# Mutating a minibinder against single-strand binding protein/primosomal replication protein n

The target was single-strand binding protein/primosomal replication protein n from Dethiosulfovibrionaceae, possibly a single domain of it.

Target sequence: MERLVNDIYLSGVLHFVKGDTRGENRLGSYFEFSLKREYRDMDGSDRVDYLRMRAFDPEIIRWLEAQEENTPIWVAGELRSSLGSGRIYVLVKKVQVLNQL

Starting binder: GDAERRQNITLRLTPAEFARDKPRLQALLARARASGRTRPEAQIFSREDPDGSIVVLLNGFSPLEVERALAQ

Computed backbone of the complex, before any changes:
């Protein structure tokens, strides 16, 4: 069986969502947060994106919960959709702090 | 041309190259901020990959100015 390609790499700042950050699905228990990305778009406009992230690895979750709001981070993962809503999220496989120079 | 356009640039350096280039990158960032390219425009970040290489992310810089800074 051939493997489908689904590799996502993103940088931004950690944004903790309000309300329930924990949930559960077929993959297990997860921690939900947003990757906040401010950038200048191709048309010259300033944009802010809040990309939905879910982490399932307990060590990654523990690490995330120890970080502060707006910590610059790098994320590797894959795109997934929620079964019920169809909303897109990133399944986080790796996360690292970005060191500001 | 594209070499003069401010964009998001990624460099992959060895630790030795990063140690050599870091002061030049810091000076580049300081010049950009002093010239009025303040937040959210000019940023330089680094991270260490598992293989030991250093990935440098330069947001809001042109390839030409980065090349000139590293040639100093």
């Amino acid at each position: 069986m051939e493997r489908l390609v689904n590799d996502i790499y993103l940088s931004g700042v950690l944004h903790f969502v309000k309300g329930d950050t924990r949930g559960e699905n077929r993959l297990g228990s997860y921690f939900e947060f947003s990757l906040k990305r401010e950038y200048r778009d191709m048309d010259g406009s300033d944009r802010v994106d809040y990309l939905r992230m879910r982490a399932f690895d307990p060590e990654i979750i523990r690490w995330l919960e120890a970080q502060e709001e707006n910590t610059p981070i790098w994320v590797a993962g894959e795109l997934r959709s929620s079964l019920g809503s169809g909303r897109i999220y990133v399944l986080v496989k790796k996360v690292q702090v970005l060191n500001q120079l | 041309g594209d070499a003069e356009r401010r964009q998001n640039i990624t460099l992959r350096l060895t630790p030795a190259e990063f140690a050599r280039d870091k002061p030049r990158l810091q000076a580049l960032l300081a010049r950009a901020r002093a010239s009025g390219r303040t937040r959210p425009e000019a940023q330089i970040f680094s991270r260490e990959d598992p293989d030991g290489s250093i990935v440098v992310l330069l947001n809001g810089f042109s390839p030409l100015e980065v090349e000139r800074a590293l040639a100093q």

All structures and binding effects here were predicted from computer models, and none was measured.

## Step 1: Q26→M

Q26, in the binder's first helix, had no assignable contacts because the starting design could not be placed reliably on the target. Predicted binding after Q26→M was worse than that of the start. The variant could not be placed either, so the loss had no structural explanation.

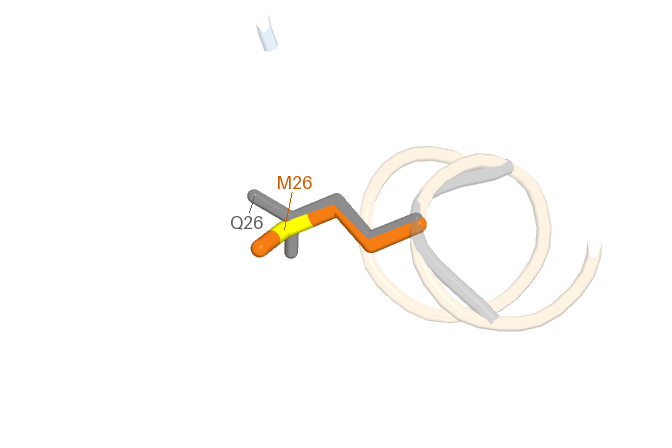
Q26→M, with the old binder laid onto the new pose and no target residue in range; close-ups show old side chains in gray, new ones in orange and target residues in blue. These views use one predicted model apiece and draw its polar contacts as dashes; the discussion ignores those that don't recur across predictions.

## Step 2: D2→E

D2, in a loop at the binder's N-terminus, likewise had no known partner. The D2→E substitution was about neutral for predicted affinity. It kept the negative charge, added a methylene and left the docking uncertain.

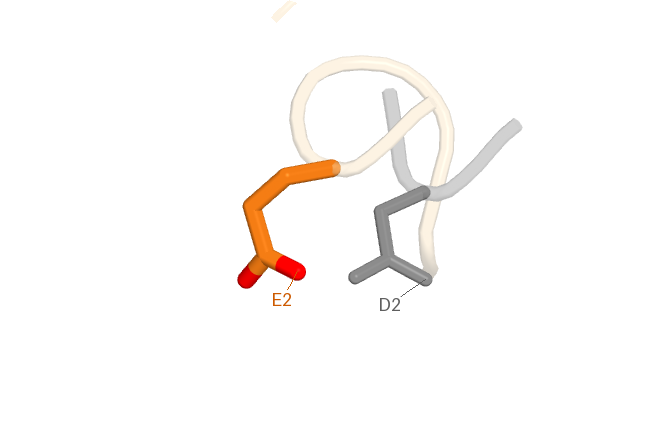
D2→E, with no target residue near enough to draw.

## Step 3: F45→M

F45 lay in the binder's second strand, its contacts undefined. The consequence of F45→M was weaker predicted binding. A flexible chain had replaced a flat ring, but without a trustworthy pose I could not say what that cost at the interface.

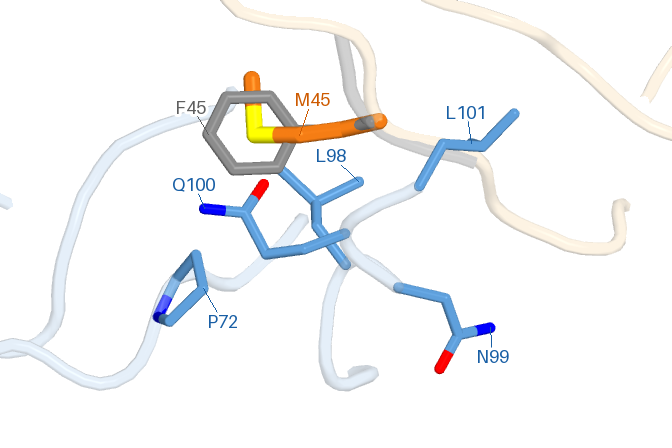
F45→M, with target P72, L98, N99, Q100 and L101.

## Step 4: E48→P

E48 sat in the loop after the second strand, also without established contacts. The modelled interaction benefited greatly from E48→P, and this variant became the working design.

The binder now had a well-defined pose, with its second strand hydrogen-bonded along the target's C-terminal strand. P48 itself only grazed target Q96, so direct contact hardly explained the gain. Proline restricts backbone rotation, and it may have set the loop in a shape that suited the pairing.

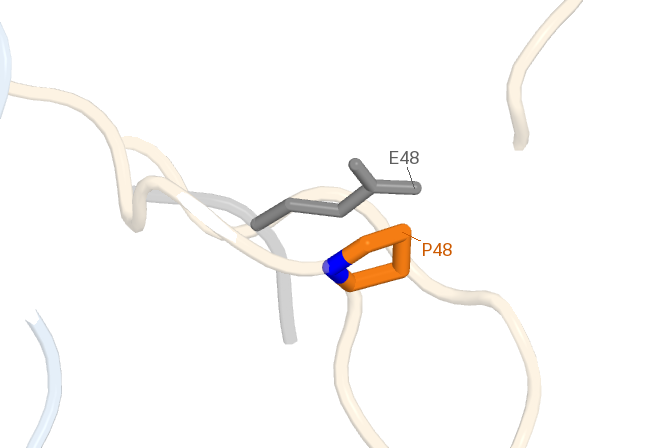
E48→P, with no target residue close enough to appear.

## Step 5: L57→E

L57, in the binder's third strand, packed against target L98. With L57→E, the target was predicted to be held far more weakly. The pose became uncertain again. A carboxylate is costly to bury against leucine, which probably contributed.

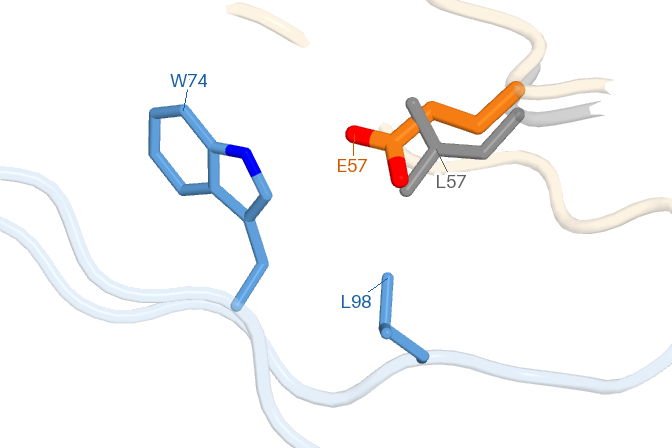
L57→E, with the variant laid onto the earlier design's pose, beside target W74 and L98.

## Step 6: L57→M

The same leucine, resting on target L98, was changed to methionine. Predicted binding after L57→M was far worse than that of the working design, and again no reliable pose emerged. Since methionine is nonpolar, charge could not account for both losses. The position seemed to need leucine's branched shape, either against L98 or to support the binder's own sheet.

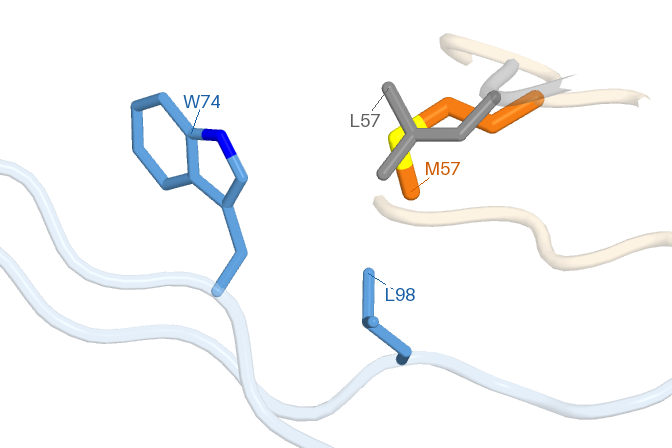
L57→M, with target W74 and L98.

## Step 7: A42→V

A42, in the second strand, made a main-chain hydrogen bond with the target's last residue, L101, and packed against it. The A42→V substitution enhanced predicted affinity and was carried forward.

V42 kept both interactions while its neighbours adjusted. Binder K22 and I44 gained packing on L101, and Q43 on target Q100; binder F18 and L25 eased away from L101, and I44 lost its packing on target N99. Valine favors strand geometry and adds a little nonpolar bulk, so it plausibly steadied the strand and fitted L101 more snugly.

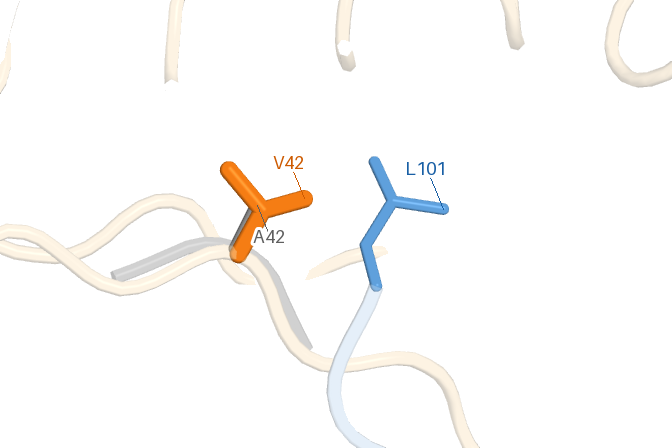
A42→V, with target L101.

## Step 8: F45→R

In the docked binder, F45 packed on target W74, Q96 and L98. The consequence of F45→R was essentially preserved predicted binding, and the working design kept phenylalanine.

R45 covered the same residues and hydrogen-bonded to Q96, while the backbone bond from binder R47 to Q96 disappeared. Arginine's long stem and flat guanidinium group could apparently stand in for the ring on this partly polar surface.

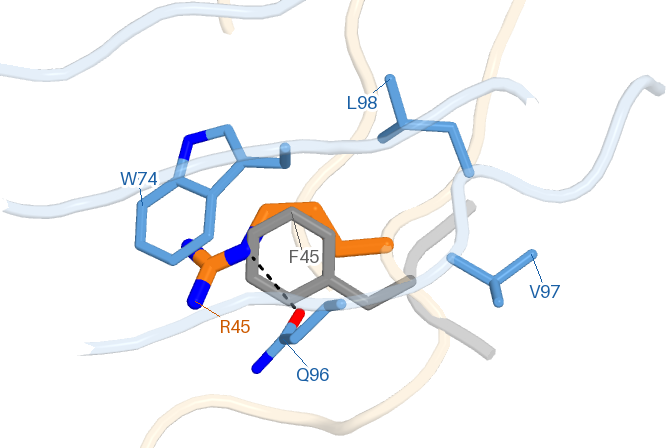
F45→R, with target W74, Q96, V97 and L98.

## Step 9: P50→E

P50, further along the binder's loop, had no persistent contact with the target. The modelled interaction benefited from P50→E, which joined the working design.

E50 only brushed target K94, whose salt-bridge partner was binder D49. Extra negative charge near the lysine may have helped, as might freeing the backbone from proline, but the contacts did not settle the cause.

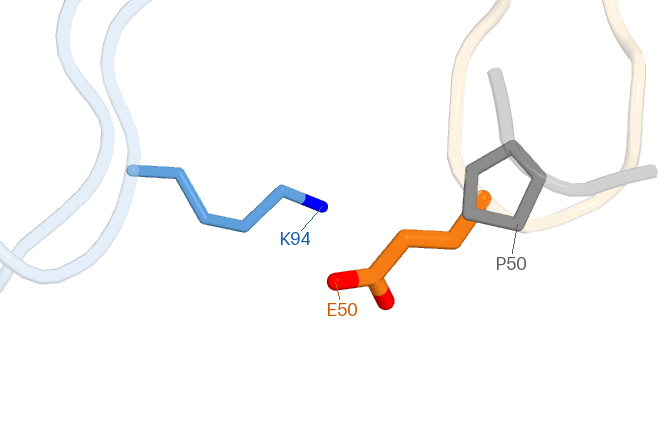
P50→E, with target K94.

## Step 10: S46→M

Binder S46, just past the second strand, packed on target V97 and hydrogen-bonded to its backbone through both main chain and hydroxyl. With S46→M, the target was expected to be held far more weakly.

The strand slipped by two residues. M46 paired with target N99, and binder I44 took over the backbone bond to L101 from V42. Binder F45 gained target P72 and F18 reached L101, while Q43 left L98. The hydroxyl had probably helped fix the register, and methionine could not replace its bond.

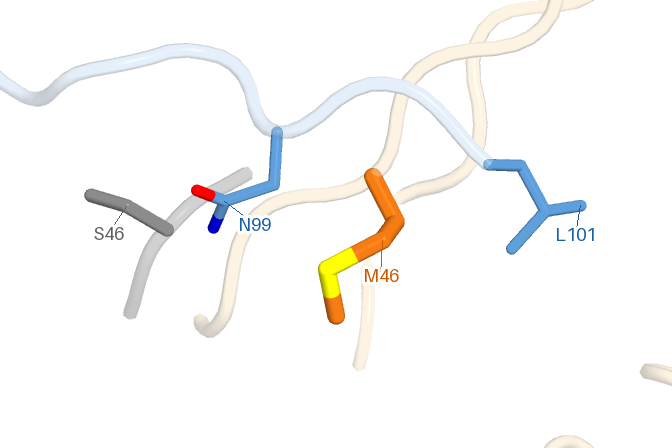
S46→M, with the old binder laid onto the new pose, beside target N99 and L101.

## Step 11: F45→M

This mutation was tried again, now with F45 seated on target W74, Q96 and L98. Predicted binding after F45→M was worse than that of the working design.

M45 retained W74 and Q96 but lost L98. Binder S46 and R47 made new contacts with Q96, and the salt bridge from binder D49 to target K94 broke. Methionine lacks the flat group of phenylalanine or arginine and seemed unable to span the whole patch.

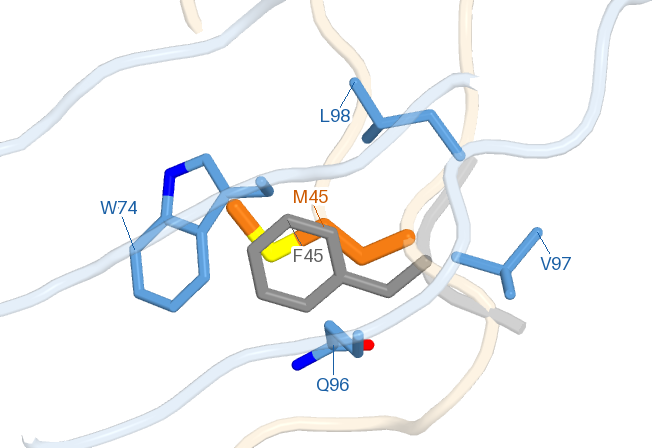
F45→M, with target W74, Q96, V97 and L98.

## Step 12: S46→V

Binder S46, with its hydrogen bonds to target V97, was next replaced by valine. The S46→V substitution sharply reduced predicted affinity.

The strand slid just as it had with methionine, pairing V46 with target N99 and I44 with L101. Two differently shaped nonpolar residues had given the same shift, which pointed to serine's hydroxyl, perhaps together with its small size, as what held the alignment.

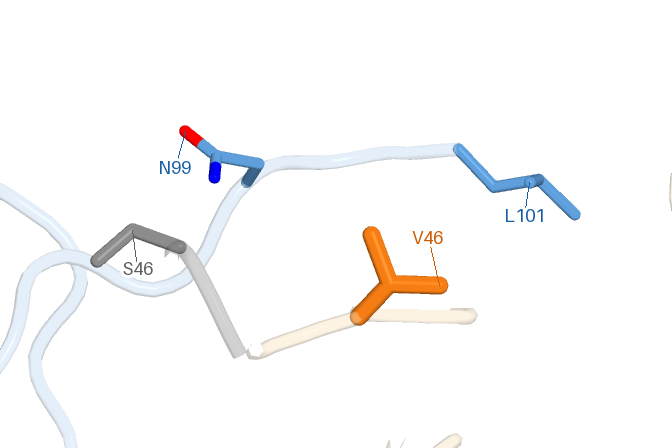
S46→V, with the old binder laid onto the new pose, beside target N99 and L101.

## Step 13: I44→L

I44, in the binder's second strand, paired through its backbone with target N99 and packed on L101. The consequence of I44→L was roughly unchanged predicted binding, so isoleucine stayed. L44 made the same contacts. The hydrogen bonding needed only the main chain, and either isomer evidently supplied enough nonpolar surface for L101.

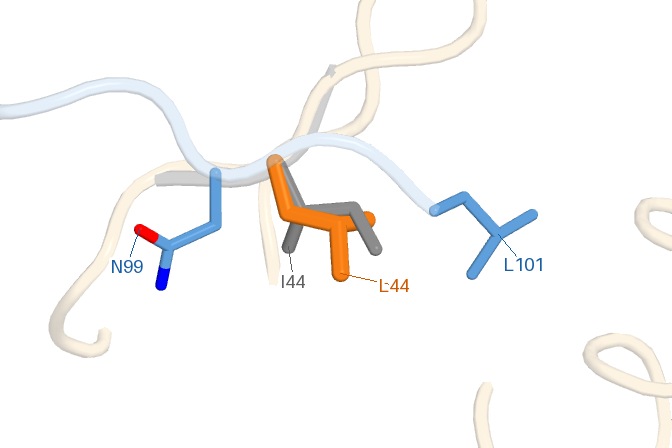
I44→L, with target N99 and L101.

## Step 14: L25→F

L25, in the binder's first helix, made only glancing contact with target L101. The modelled interaction was largely unaffected by L25→F, and the mutation was not kept. F25 stayed just as peripheral, and a new hydrogen bond from binder E41 to target Q100 brought no clear gain. There seemed to be room for the ring but little for it to grip.

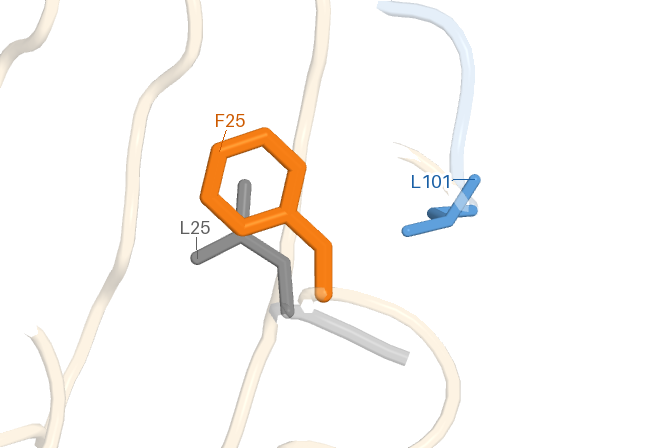
L25→F, with target L101.

## Step 15: L29→F

L29, one helical turn further on, also scarcely reached target L101. With L29→F, the target was predicted to be held far more weakly.

F29 remained marginal, yet the pose moved. Binder I44 replaced V42 as the backbone partner of L101, F18 and L25 closed onto that leucine, and Q43 lost target L98. The larger ring may have disturbed the packing between the binder's helix and sheet, reshaping the pocket for L101 indirectly.

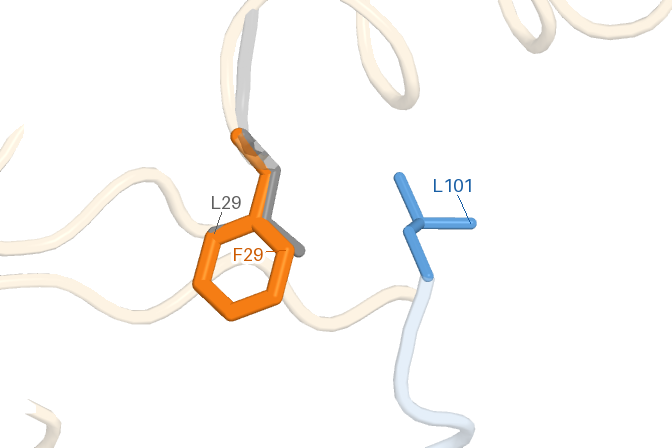
L29→F, with the old binder laid onto the new pose, beside target L101.

## Step 16: V42→L

Binder V42 packed on target L101 and shared a backbone hydrogen bond with it. Predicted binding after V42→L was worse than that of the working design.

L42 kept both interactions, but binder Q26 lost L101 and Q43 lost its packing on Q100, while F18 gained L101 and I44 gained N99. With valine ahead of both alanine and leucine, this position appeared to prefer intermediate size and β-branching.

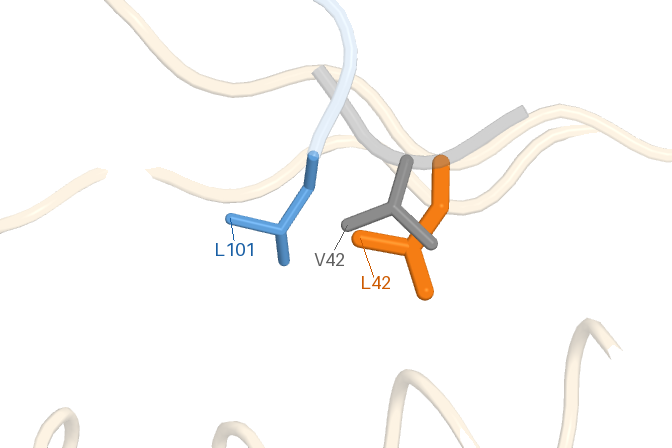
V42→L, with target L101.

## Step 17: P48→I

Binder P48 lay in the loop, only lightly touching target Q96. The P48→I substitution greatly reduced predicted affinity.

I48 made a backbone hydrogen bond to Q96, but in a displaced pose. Binder I44 again took L101 from V42, L25 replaced K22 against it, and P40 met target E38. Both glutamate and isoleucine had fared far worse than proline, suggesting that backbone restraint mattered here more than hydrophobicity.

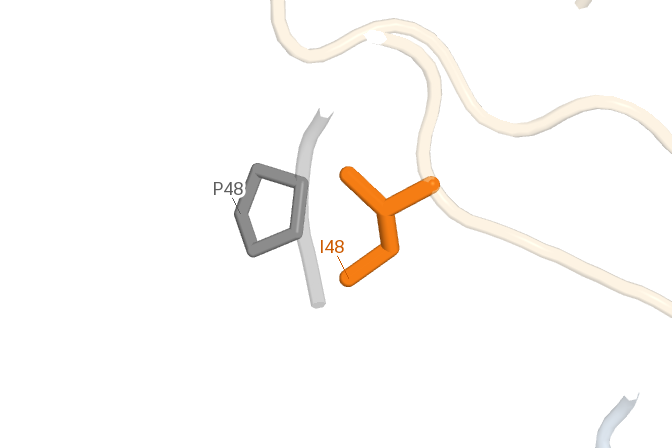
P48→I, with no target residue within drawing range.

## Step 18: F45→A

Binder F45, lying across target W74, Q96 and L98, was cut back to alanine. The consequence of F45→A was much weaker predicted binding.

A45 touched only Q96. Binder V55 picked up W74, and the S46 backbone bonded to Q96, without making up the loss. The series was consistent with coverage of the patch setting the outcome: phenylalanine and arginine spanned it, methionine missed L98, and alanine missed W74 as well.

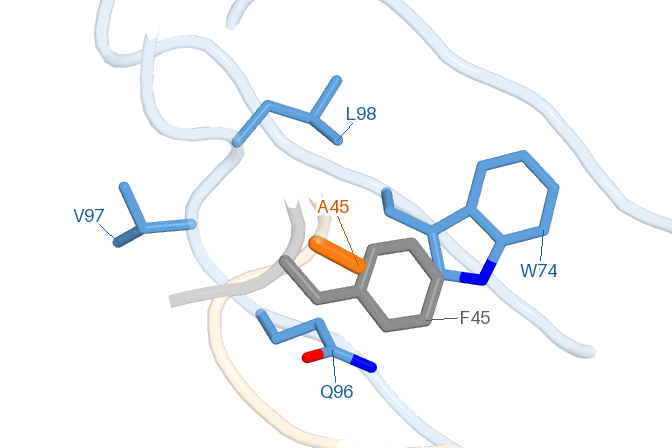
F45→A, with target W74, Q96, V97 and L98.

## The final design and what the target wants

The best design came from step 9 and carried A42→V, E48→P and P50→E. It had a confidently modelled interface and was predicted to bind far better than the start.

Final binder: GDAERRQNITLRLTPAEFARDKPRLQALLARARASGRTRPEVQIFSRPDEDGSIVVLLNGFSPLEVERALAQ

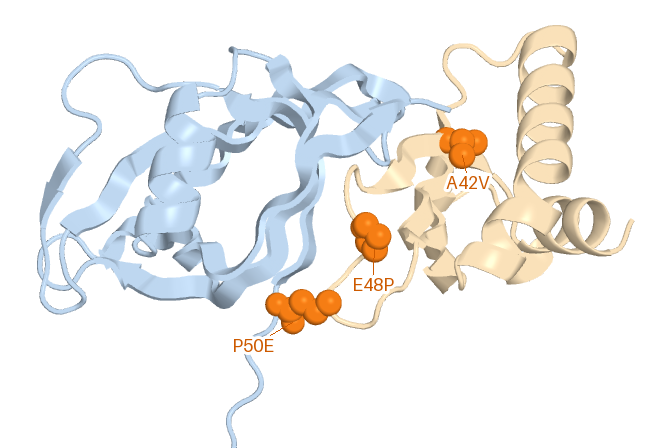
The final complex, with the target in pale blue, the binder in pale orange and the side chains changed from the start as orange spheres.

The predictions favor a binder that pairs with the target's C-terminal strand in one register: binder 42 with L101, 44 with N99 and 46 with V97. Serine at 46 and proline at 48 appear to secure that alignment. Beyond them, an acidic loop suits target K94, with D49 forming the salt bridge and glutamate preferred to proline at 50.

Target L101 is best met by valine at binder 42 and isoleucine or leucine at 44, flanked by K22 and Q26 from the helix. The W74, Q96 and L98 patch calls for a large side chain with a flat end at 45, either phenylalanine or arginine. Leucine at 57 backs up the packing on L98, and binder Q43 bridges L98 and Q100.

The models argue against nonpolar replacements at 46, giving up proline at 48, methionine or alanine at 45, and glutamate or methionine at 57. Extra bulk is also disfavored at 29 and beyond valine at 42, though it is tolerated at 25. New contacts are expected to be a poor trade when they come with a slip in strand register.